The starting design is an 88-residue minibinder that lays three β-strands across a helix of its target, a glyoxalase/fosfomycin resistance/dioxygenase domain-containing protein from the Terrabacteria group.

Target sequence: MAFRFEAAFVTISAFNLEEITQFYRQFFQQEPIGAKPHSYVEFYVANLCLGIFRPHESSKEEFARVGKNPMSICLEVSDLDEAIARITALGYAPPGGVIHTPHGREVYAYDPEQNRLILHQSWS

Starting design: KELTVNVKEDNSTKSLAKIEFTFGDYDASIRIFPVKVNGKPLYVVLINVTDKDTKESKLVSLQYGEKIDLDEIEKIALEIIEKIIKEN

Predicted complex (target, then binder):
């Protein structure tokens, strides 16, 4: 008997769900597409479903930040400078410089929980 | 120095001004963006300094305020640019 994958989406944890919800509402310029009060919200941006959950008290150490996080959310944007301006206006200015890639330009930005957002703009 | 005003055609965030100049082995730019936060305009200043030889760049982005003063922004940005260049 074989199984199959019925759906896939990305989740991240947040200890301050309200703060990170406000950040993504303003950064994505959209309301959440789903929510459970005080425990879970969802966003759909481009082709990505992003779920954000508050860890149960019994699981806080499982989701505590330890060391560098290898995961990133890569967001292809139509204008990198405008994206940088928006995240800066929200209080989360990218700490590093612009990185030149073979296909464009990018920066590493960070959300209120320090999850890495790679903001990339392709060459035309 | 050259001041270039960039205006996007849609209702998204628009760059109001761009100042470009060369300082020795560096190219620098200052761009100013109005961003709405909770219905209020907040101006953000993006400062980019590129080493012409290595092509490496440094970006500083900062919240300026709710009212634009181009002469003040230029002074603030030039101080930041000079510090970046001095530290390289």
């Amino acid at each position: 008997m074989a199984f199959r994958f019925e759906a896939a989406f990305v989740t991240i944890s947040a200890f301050n769900l309200e703060e990170i919800t406000q950040f993504y509402r303003q950064f994505f310029q959209q309301e959440p597409i789903g929510a459970k009060p005080h425990s879970y919200v969802e966003f759909y941006v481009a082709n990505l479903c992003l779920g954000i959950f508050r860890p149960h008290e019994s699981s806080k150490e499982e989701f505590a930040r330890v060391g560098k996080n290898p995961m990133s959310i890569c967001l292809e944007v139509s204008d990198l400078d405008e994206a940088i301006a928006r995240i800066t206006a929200l209080g989360y200015a990218p700490p590093g410089g612009v990185i030149h890639t073979p296909h464009g330009r990018e920066v590493y930005a960070y959300d209120p929980e320090q999850n890495r957002l790679i903001l990339h703009q392709s060459w035309s | 120095k050259e001041l270039t005003v960039n205006v996007k055609e849609d209702n998204s965030t628009k760059s109001l001004a761009k100042i470009e100049f060369t300082f020795g082995d560096y190219d620098a730019s200052i761009r100013i963006f109005p961003v709405k936060v909770n219905g209020k305009p907040l101006y953000v200043v993006l400062i980019n300094v590129t080493d012409k030889d290595t092509k490496e760049s440094k970006l500083v982005s900062l919240q300026y305020g709710e009212k634009i003063d181009l002469d003040e922004i230029e002074k603030i940005a030039l101080e930041i640019i000079e510090k970046i260049i001095k530290e390289n």

All structures and effects on binding described here come from computation, not experiment.

The binder's Phe33, Val35, Val37, Leu42, Val44 and Leu46 cover the target helix from Asp81 to Ala89, around the small side chain of Ala85. At one end, binder Arg31 forms a salt bridge with target Asp81; at the other, binder Ser61 and Gln63 hydrogen-bond to target Thr88. Each mutant is made from the best binder so far, called the parent.

The first mutant is K8M/R31K. Lys8 lies in a binder loop with no lasting target contact, while Arg31, on strand 3, pairs with target Asp81. This variant is predicted to bind far worse than the parent. No reliable binding pose emerges. Lysine keeps the charge but may lack the reach and hydrogen-bonding geometry of arginine, although K8M could also contribute.

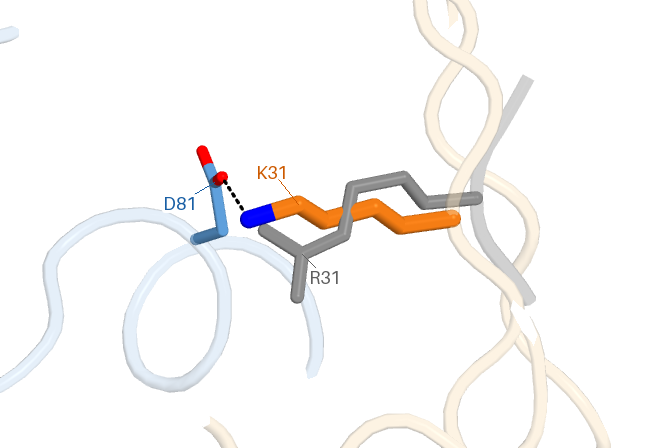
R31K beside target Asp81, with the old side chain in gray, the new one in orange and target residues in blue. These views use one predicted model apiece and draw its polar contacts as dashes; some don't hold up in repeat predictions, and the text doesn't count them.

In L46H/L62N, Leu46 on strand 4 starts out against target Asp81, Ile84 and Ala85, and Leu62 on strand 5 grazes target Thr88. In terms of modelled binding, the pair is a large step backward. The mutant cannot be placed with confidence, perhaps because polar side chains replace leucines that support the interface or the sheet itself.

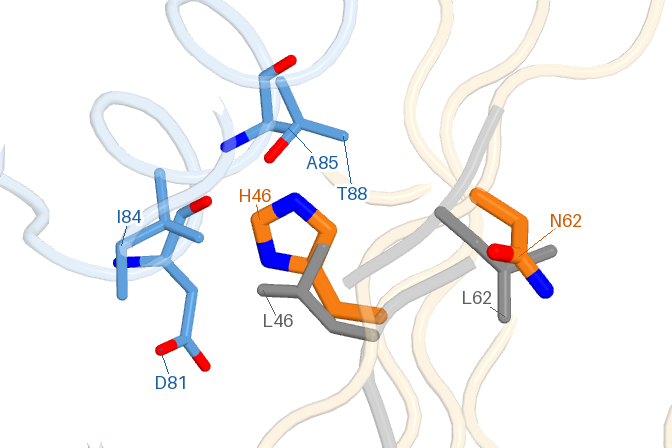
L46H/L62N laid onto the parent's pose, with target Asp81, Ile84, Ala85 and Thr88.

L42E/L46R puts charges on strand 4, where Leu42 rests on target Ala89 and Leu46 on target Asp81, Ile84 and Ala85. Predicted affinity falls sharply. The complex has no well-defined arrangement. Arginine could in principle pair with target Asp81, but burying charges against a largely nonpolar surface probably costs more.

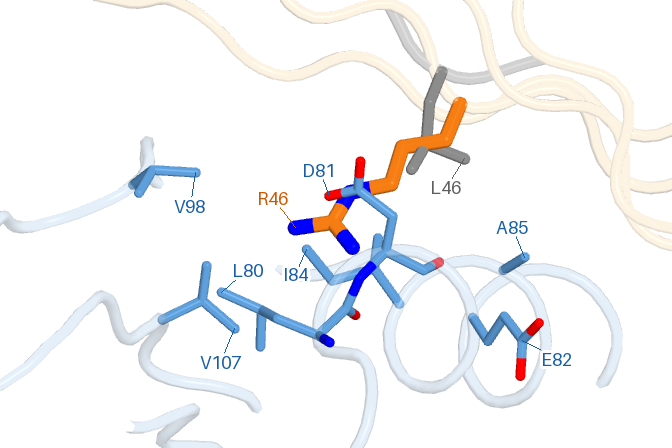
L46R laid onto the parent's pose, among target residues including Asp81, Ile84 and Ala85.

Q63V/G65P replaces Gln63 on strand 5, which hydrogen-bonds to the backbone of target Thr88 and Ala89, and Gly65, a loop residue off the interface. The variant is expected to bind better and becomes the parent. Val63 only brushes target Thr88, and Pro65 makes no stable contact. Elsewhere, binder Arg31 gains a salt bridge to target Asp79, while binder Val37 and Lys55 reach target Leu90 and His100, respectively. Binder Ser61 loses its hydrogen bond and close packing with target Thr88, and binder Leu59 leaves target Val98. A stiffer loop or a small reseating of the sheet may explain the gain, but neither mutation is tested alone.

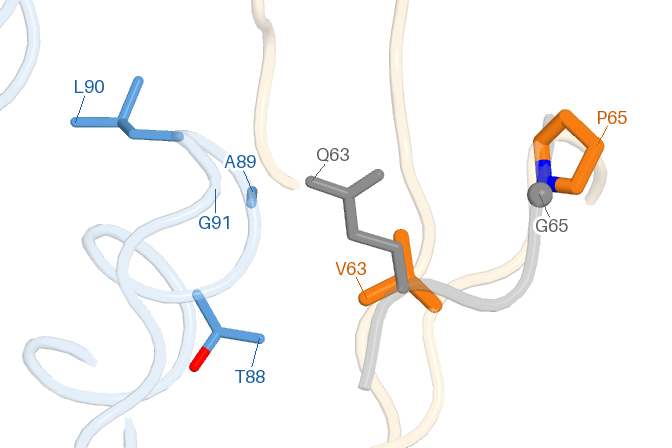
Q63V/G65P with target Thr88, Ala89, Leu90 and Gly91.

V44M/K55S alters Val44 on strand 4, which sits against target Ala85, Thr88 and Ala89, and Lys55 on strand 5, which touches target His100. For computed binding, this is a major setback. No dependable pose is found. Methionine may be too long for the close fit against the helix, though the lost lysine contact could also matter.

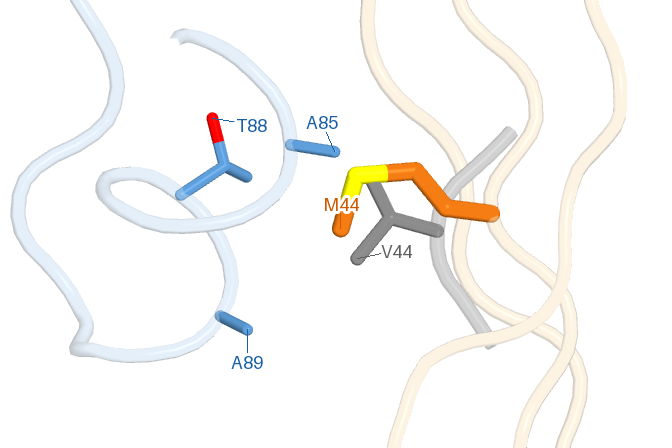
V44M with target Ala85, Thr88 and Ala89.

L46F/K55F places aromatic rings at Leu46, which meets target Asp81, Ile84 and Ala85, and at Lys55, beside target His100. Modelled affinity drops steeply. The binder adopts a different pose, with Phe46 on target Arg86, Ala89 and Leu90 and Phe55 without a steady partner. This suggests that shape matters at position 46 as well as hydrophobicity.

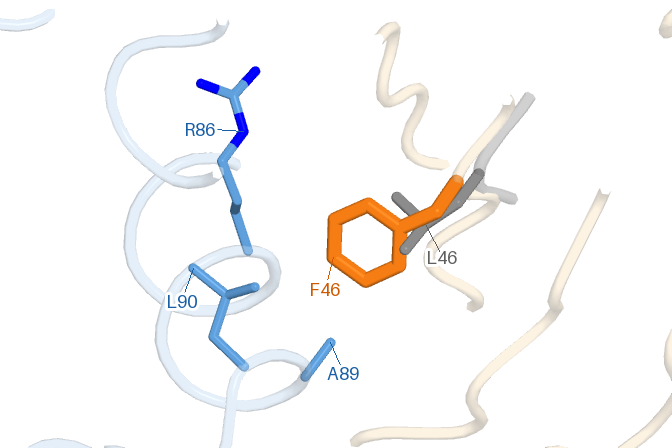
L46F with target Arg86, Ala89 and Leu90, the parent laid onto the mutant's pose.

In V37N/S57A, Val37 on strand 3 initially covers target Ala89 and Leu90, and Ser57 on strand 5 touches target Val98 and hydrogen-bonds to target His100. The mutant is predicted to bind much more weakly. Asn37 hydrogen-bonds to the backbone of target Ala89 but gives up target Leu90, and Ala57 retains only target Val98. Binder Val35 also loses target Arg86. The new bond, even with a backbone bond between binder Asn38 and target Gln26, apparently cannot repay these losses.

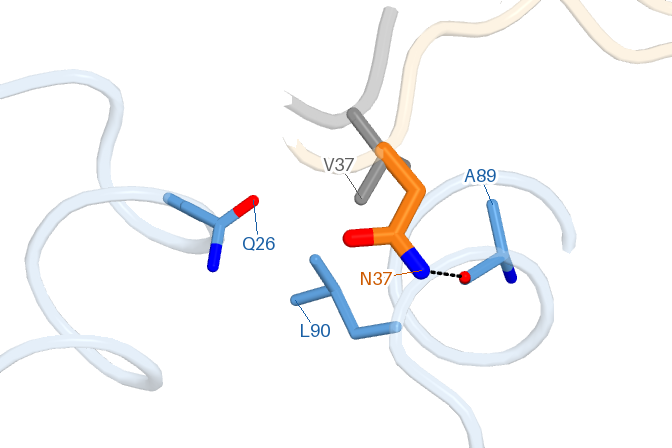
V37N with target Gln26, Ala89 and Leu90.

S12N/T50L changes two peripheral binder residues: Ser12, in a loop, just reaches target Asp79 and Glu82, and Thr50, on strand 4, skims target His100. In terms of predicted binding, the pair is an improvement, and it joins Q63V/G65P in the parent. Asn12 hydrogen-bonds to both acids, and Leu50 lies against target His100 in place of binder Lys55. Binder Ser57 trades packing against target Val98 for a hydrogen bond to its backbone. The longer amide and the added nonpolar surface may both help, despite binder Asp10 now sitting near the like charge of target Asp79.

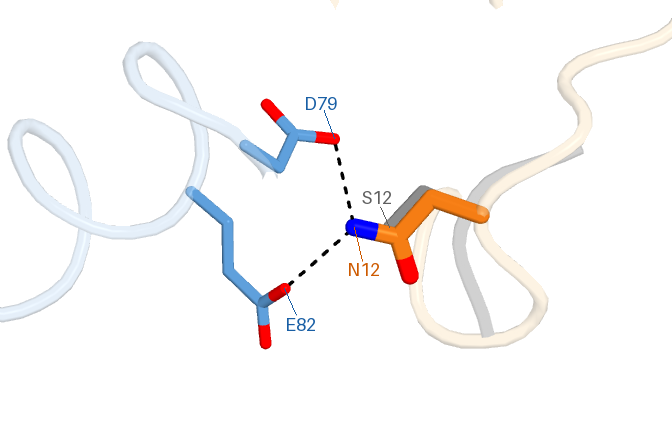
S12N with target Asp79 and Glu82.

L46Y/S61Q enlarges Leu46, seated on target Asp81, Ile84 and Ala85, and Ser61, which lightly touches target Thr88 and Ala93 from strand 5. Expected affinity is greatly reduced. The binder finds no convincing placement. As with histidine, arginine and phenylalanine, tyrosine may fit poorly in the space leucine fills, though each comes with a second mutation.

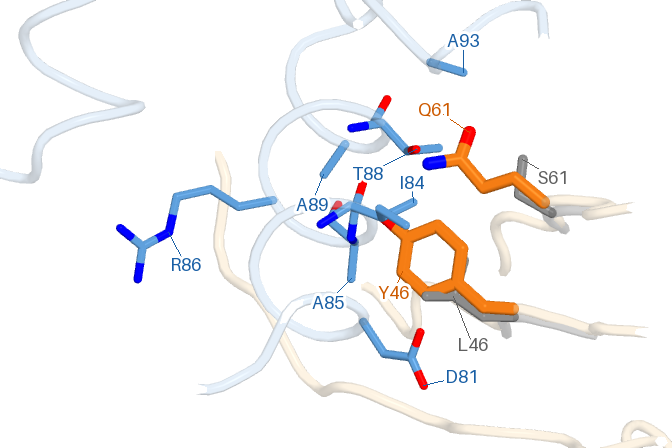
L46Y/S61Q laid onto the parent's pose, with target residues including Asp81, Ile84, Ala85, Thr88 and Ala93.

D53K/S61T reverses the charge of Asp53, in a binder loop off the interface, and adds a methyl group to Ser61, at the fringe of target Thr88 and Ala93. The variant is predicted to bind about as well as the parent, which is retained. Thr61 settles against target Thr88, and Lys53 has no persistent contact. Both changes seem to be tolerated.

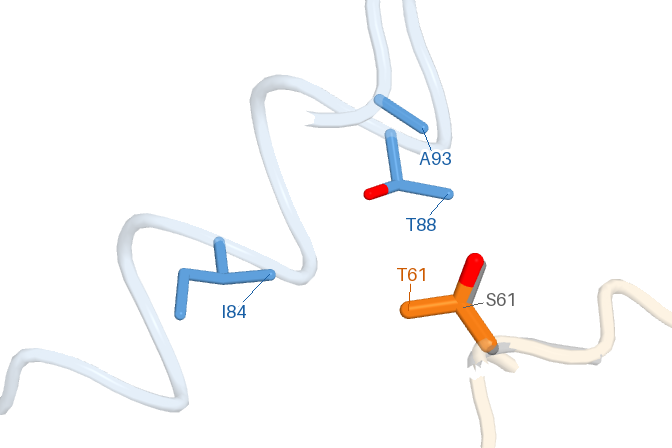
S61T with target Ile84, Thr88 and Ala93.

N12Q/V44A lengthens Asn12, the partner of target Asp79 and Glu82, and trims Val44, which covers target Ala85, Thr88 and Ala89. In modelled binding, this is a long step back. The pose becomes uncertain. Alanine may leave a gap where methionine may have crowded the helix, and glutamine could also misplace the loop's amide.

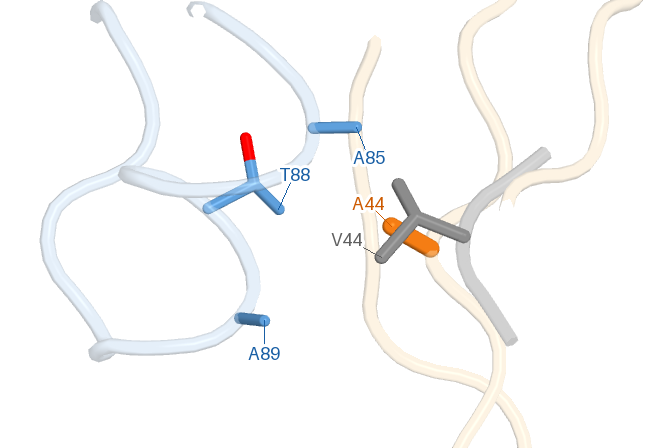
V44A with target Ala85, Thr88 and Ala89.

E66P/A77G changes Glu66 in a loop and Ala77 in the binder's helix, neither in steady contact with the target. Computed affinity declines severely. The new residues also stay off the interface, yet binder Asn12 loses both hydrogen bonds and binder Asp10 moves away from target Asp79. Contacts at the mutated sites do not explain this; glycine may weaken the helix, or proline may distort the loop.

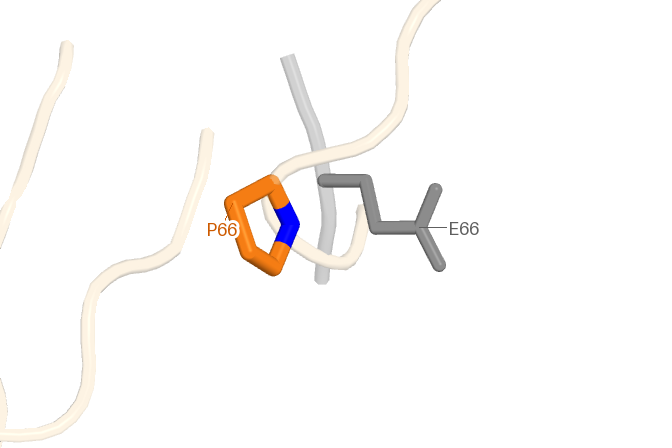
E66P, with no target residue near enough to be drawn.

K55L/V63T alters two strand 5 residues with only glancing contacts, Lys55 with target His100 and Val63 with target Thr88. The variant is expected to bind worse. The new side chains make the same faint contacts, but binder Asn12 loses its bond to target Glu82, so the effect may be indirect.

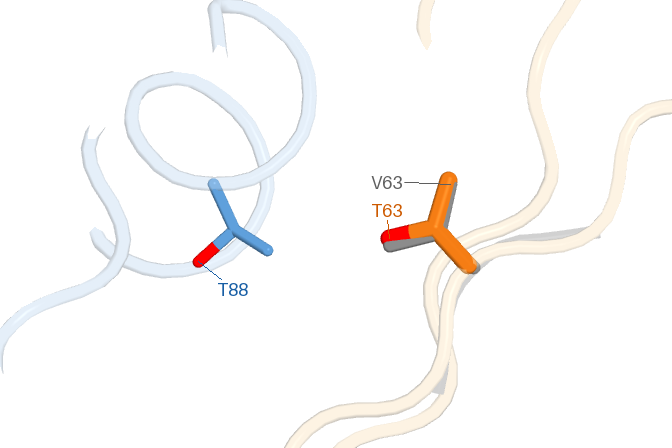
V63T with target Thr88.

R31E/F33T acts on strand 3, where Arg31 forms salt bridges with target Asp79 and Asp81, and Phe33 lies over target Asp81, Glu82 and Ala85. For predicted binding, the pair is a large loss. No credible pose remains. Glutamate probably repels the acidic patch, while threonine offers much less surface than the ring.

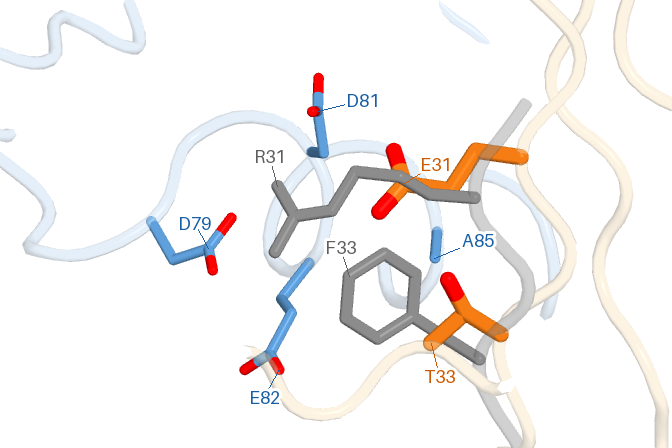
R31E/F33T with target Asp79, Asp81, Glu82 and Ala85.

R31L/F33L substitutes leucine for the same salt-bridging arginine and helix-covering phenylalanine. Modelled affinity decreases. Leu31 still touches target Asp81, and Leu33 target Glu82 and Ala85, but the salt bridges and binder Asn12's hydrogen bonds disappear, while binder Asn38 gains a bond to target Gln26. Retained packing without an added negative charge may explain why the penalty is milder than for R31E/F33T.

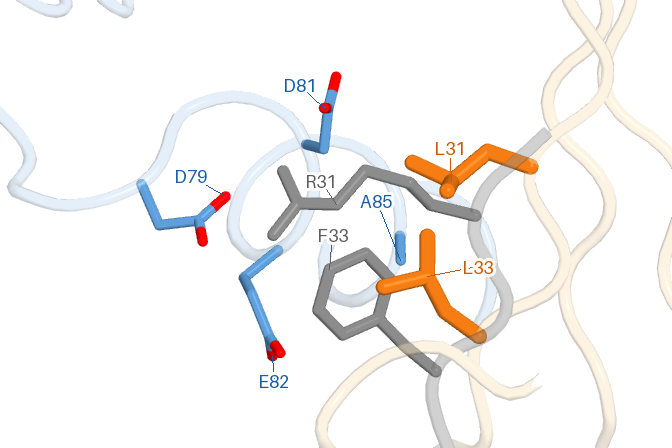
R31L/F33L with target Asp79, Asp81, Glu82 and Ala85.

V7R/N12G replaces Val7, off the interface on strand 1, and Asn12, which hydrogen-bonds to target Asp79 and Glu82. The mutant is predicted to bind less well. Neither new residue holds a target contact. Loss of the amide's bonds is the simplest explanation, although an effect of V7R cannot be excluded.

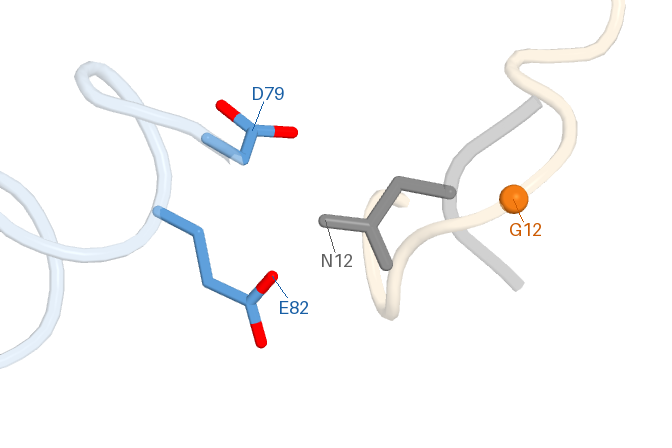
N12G with target Asp79 and Glu82.

The best design overall is S12N/T50L/Q63V/G65P. Its interface is modelled with confidence, and it is predicted to bind far better than the starting design.

Final design: KELTVNVKEDNNTKSLAKIEFTFGDYDASIRIFPVKVNGKPLYVVLINVLDKDTKESKLVSLVYPEKIDLDEIEKIALEIIEKIIKEN

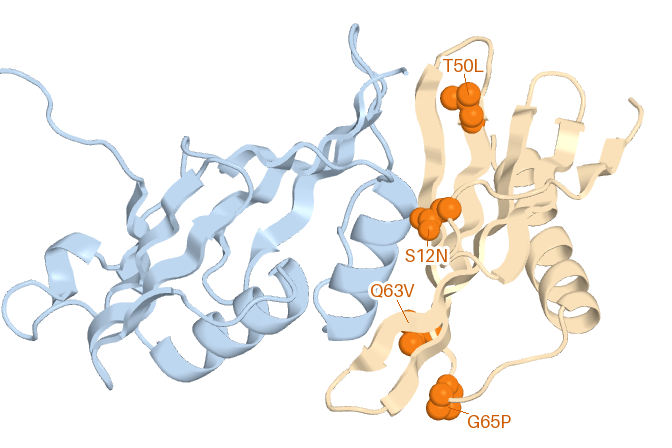
The final complex, with the target in pale blue, the binder in pale orange and side chains that differ from the start as orange spheres.

Against this target, the predictions favor a closely fitting nonpolar sheet over the helix face formed by target Ile84, Ala85, Thr88, Ala89 and Leu90. The binder supplies it with phenylalanine at 33, valines at 35, 37 and 44, and leucines at 42, 46 and 59. For the target's acidic Asp79, Asp81 and Glu82, they favor arginine at binder position 31 and a short amide at 12. At the target's Val98 and His100, they favor a small hydrogen-bonding side chain at binder position 57 and leucine at 50. Binder position 61 accepts serine or threonine, and Val63 with Pro65 is preferred to the original pair despite the hydrogen bonds given up.

Because the mutations come in pairs, these single-position preferences remain inferences. With that limit, the predictions argue against polar, charged or aromatic replacements for binder Leu46, resizing Val44, making Val37 polar, placing negative charge at 31, and combining a loop proline at 66 with a helix glycine at 77, even though neither touches the target.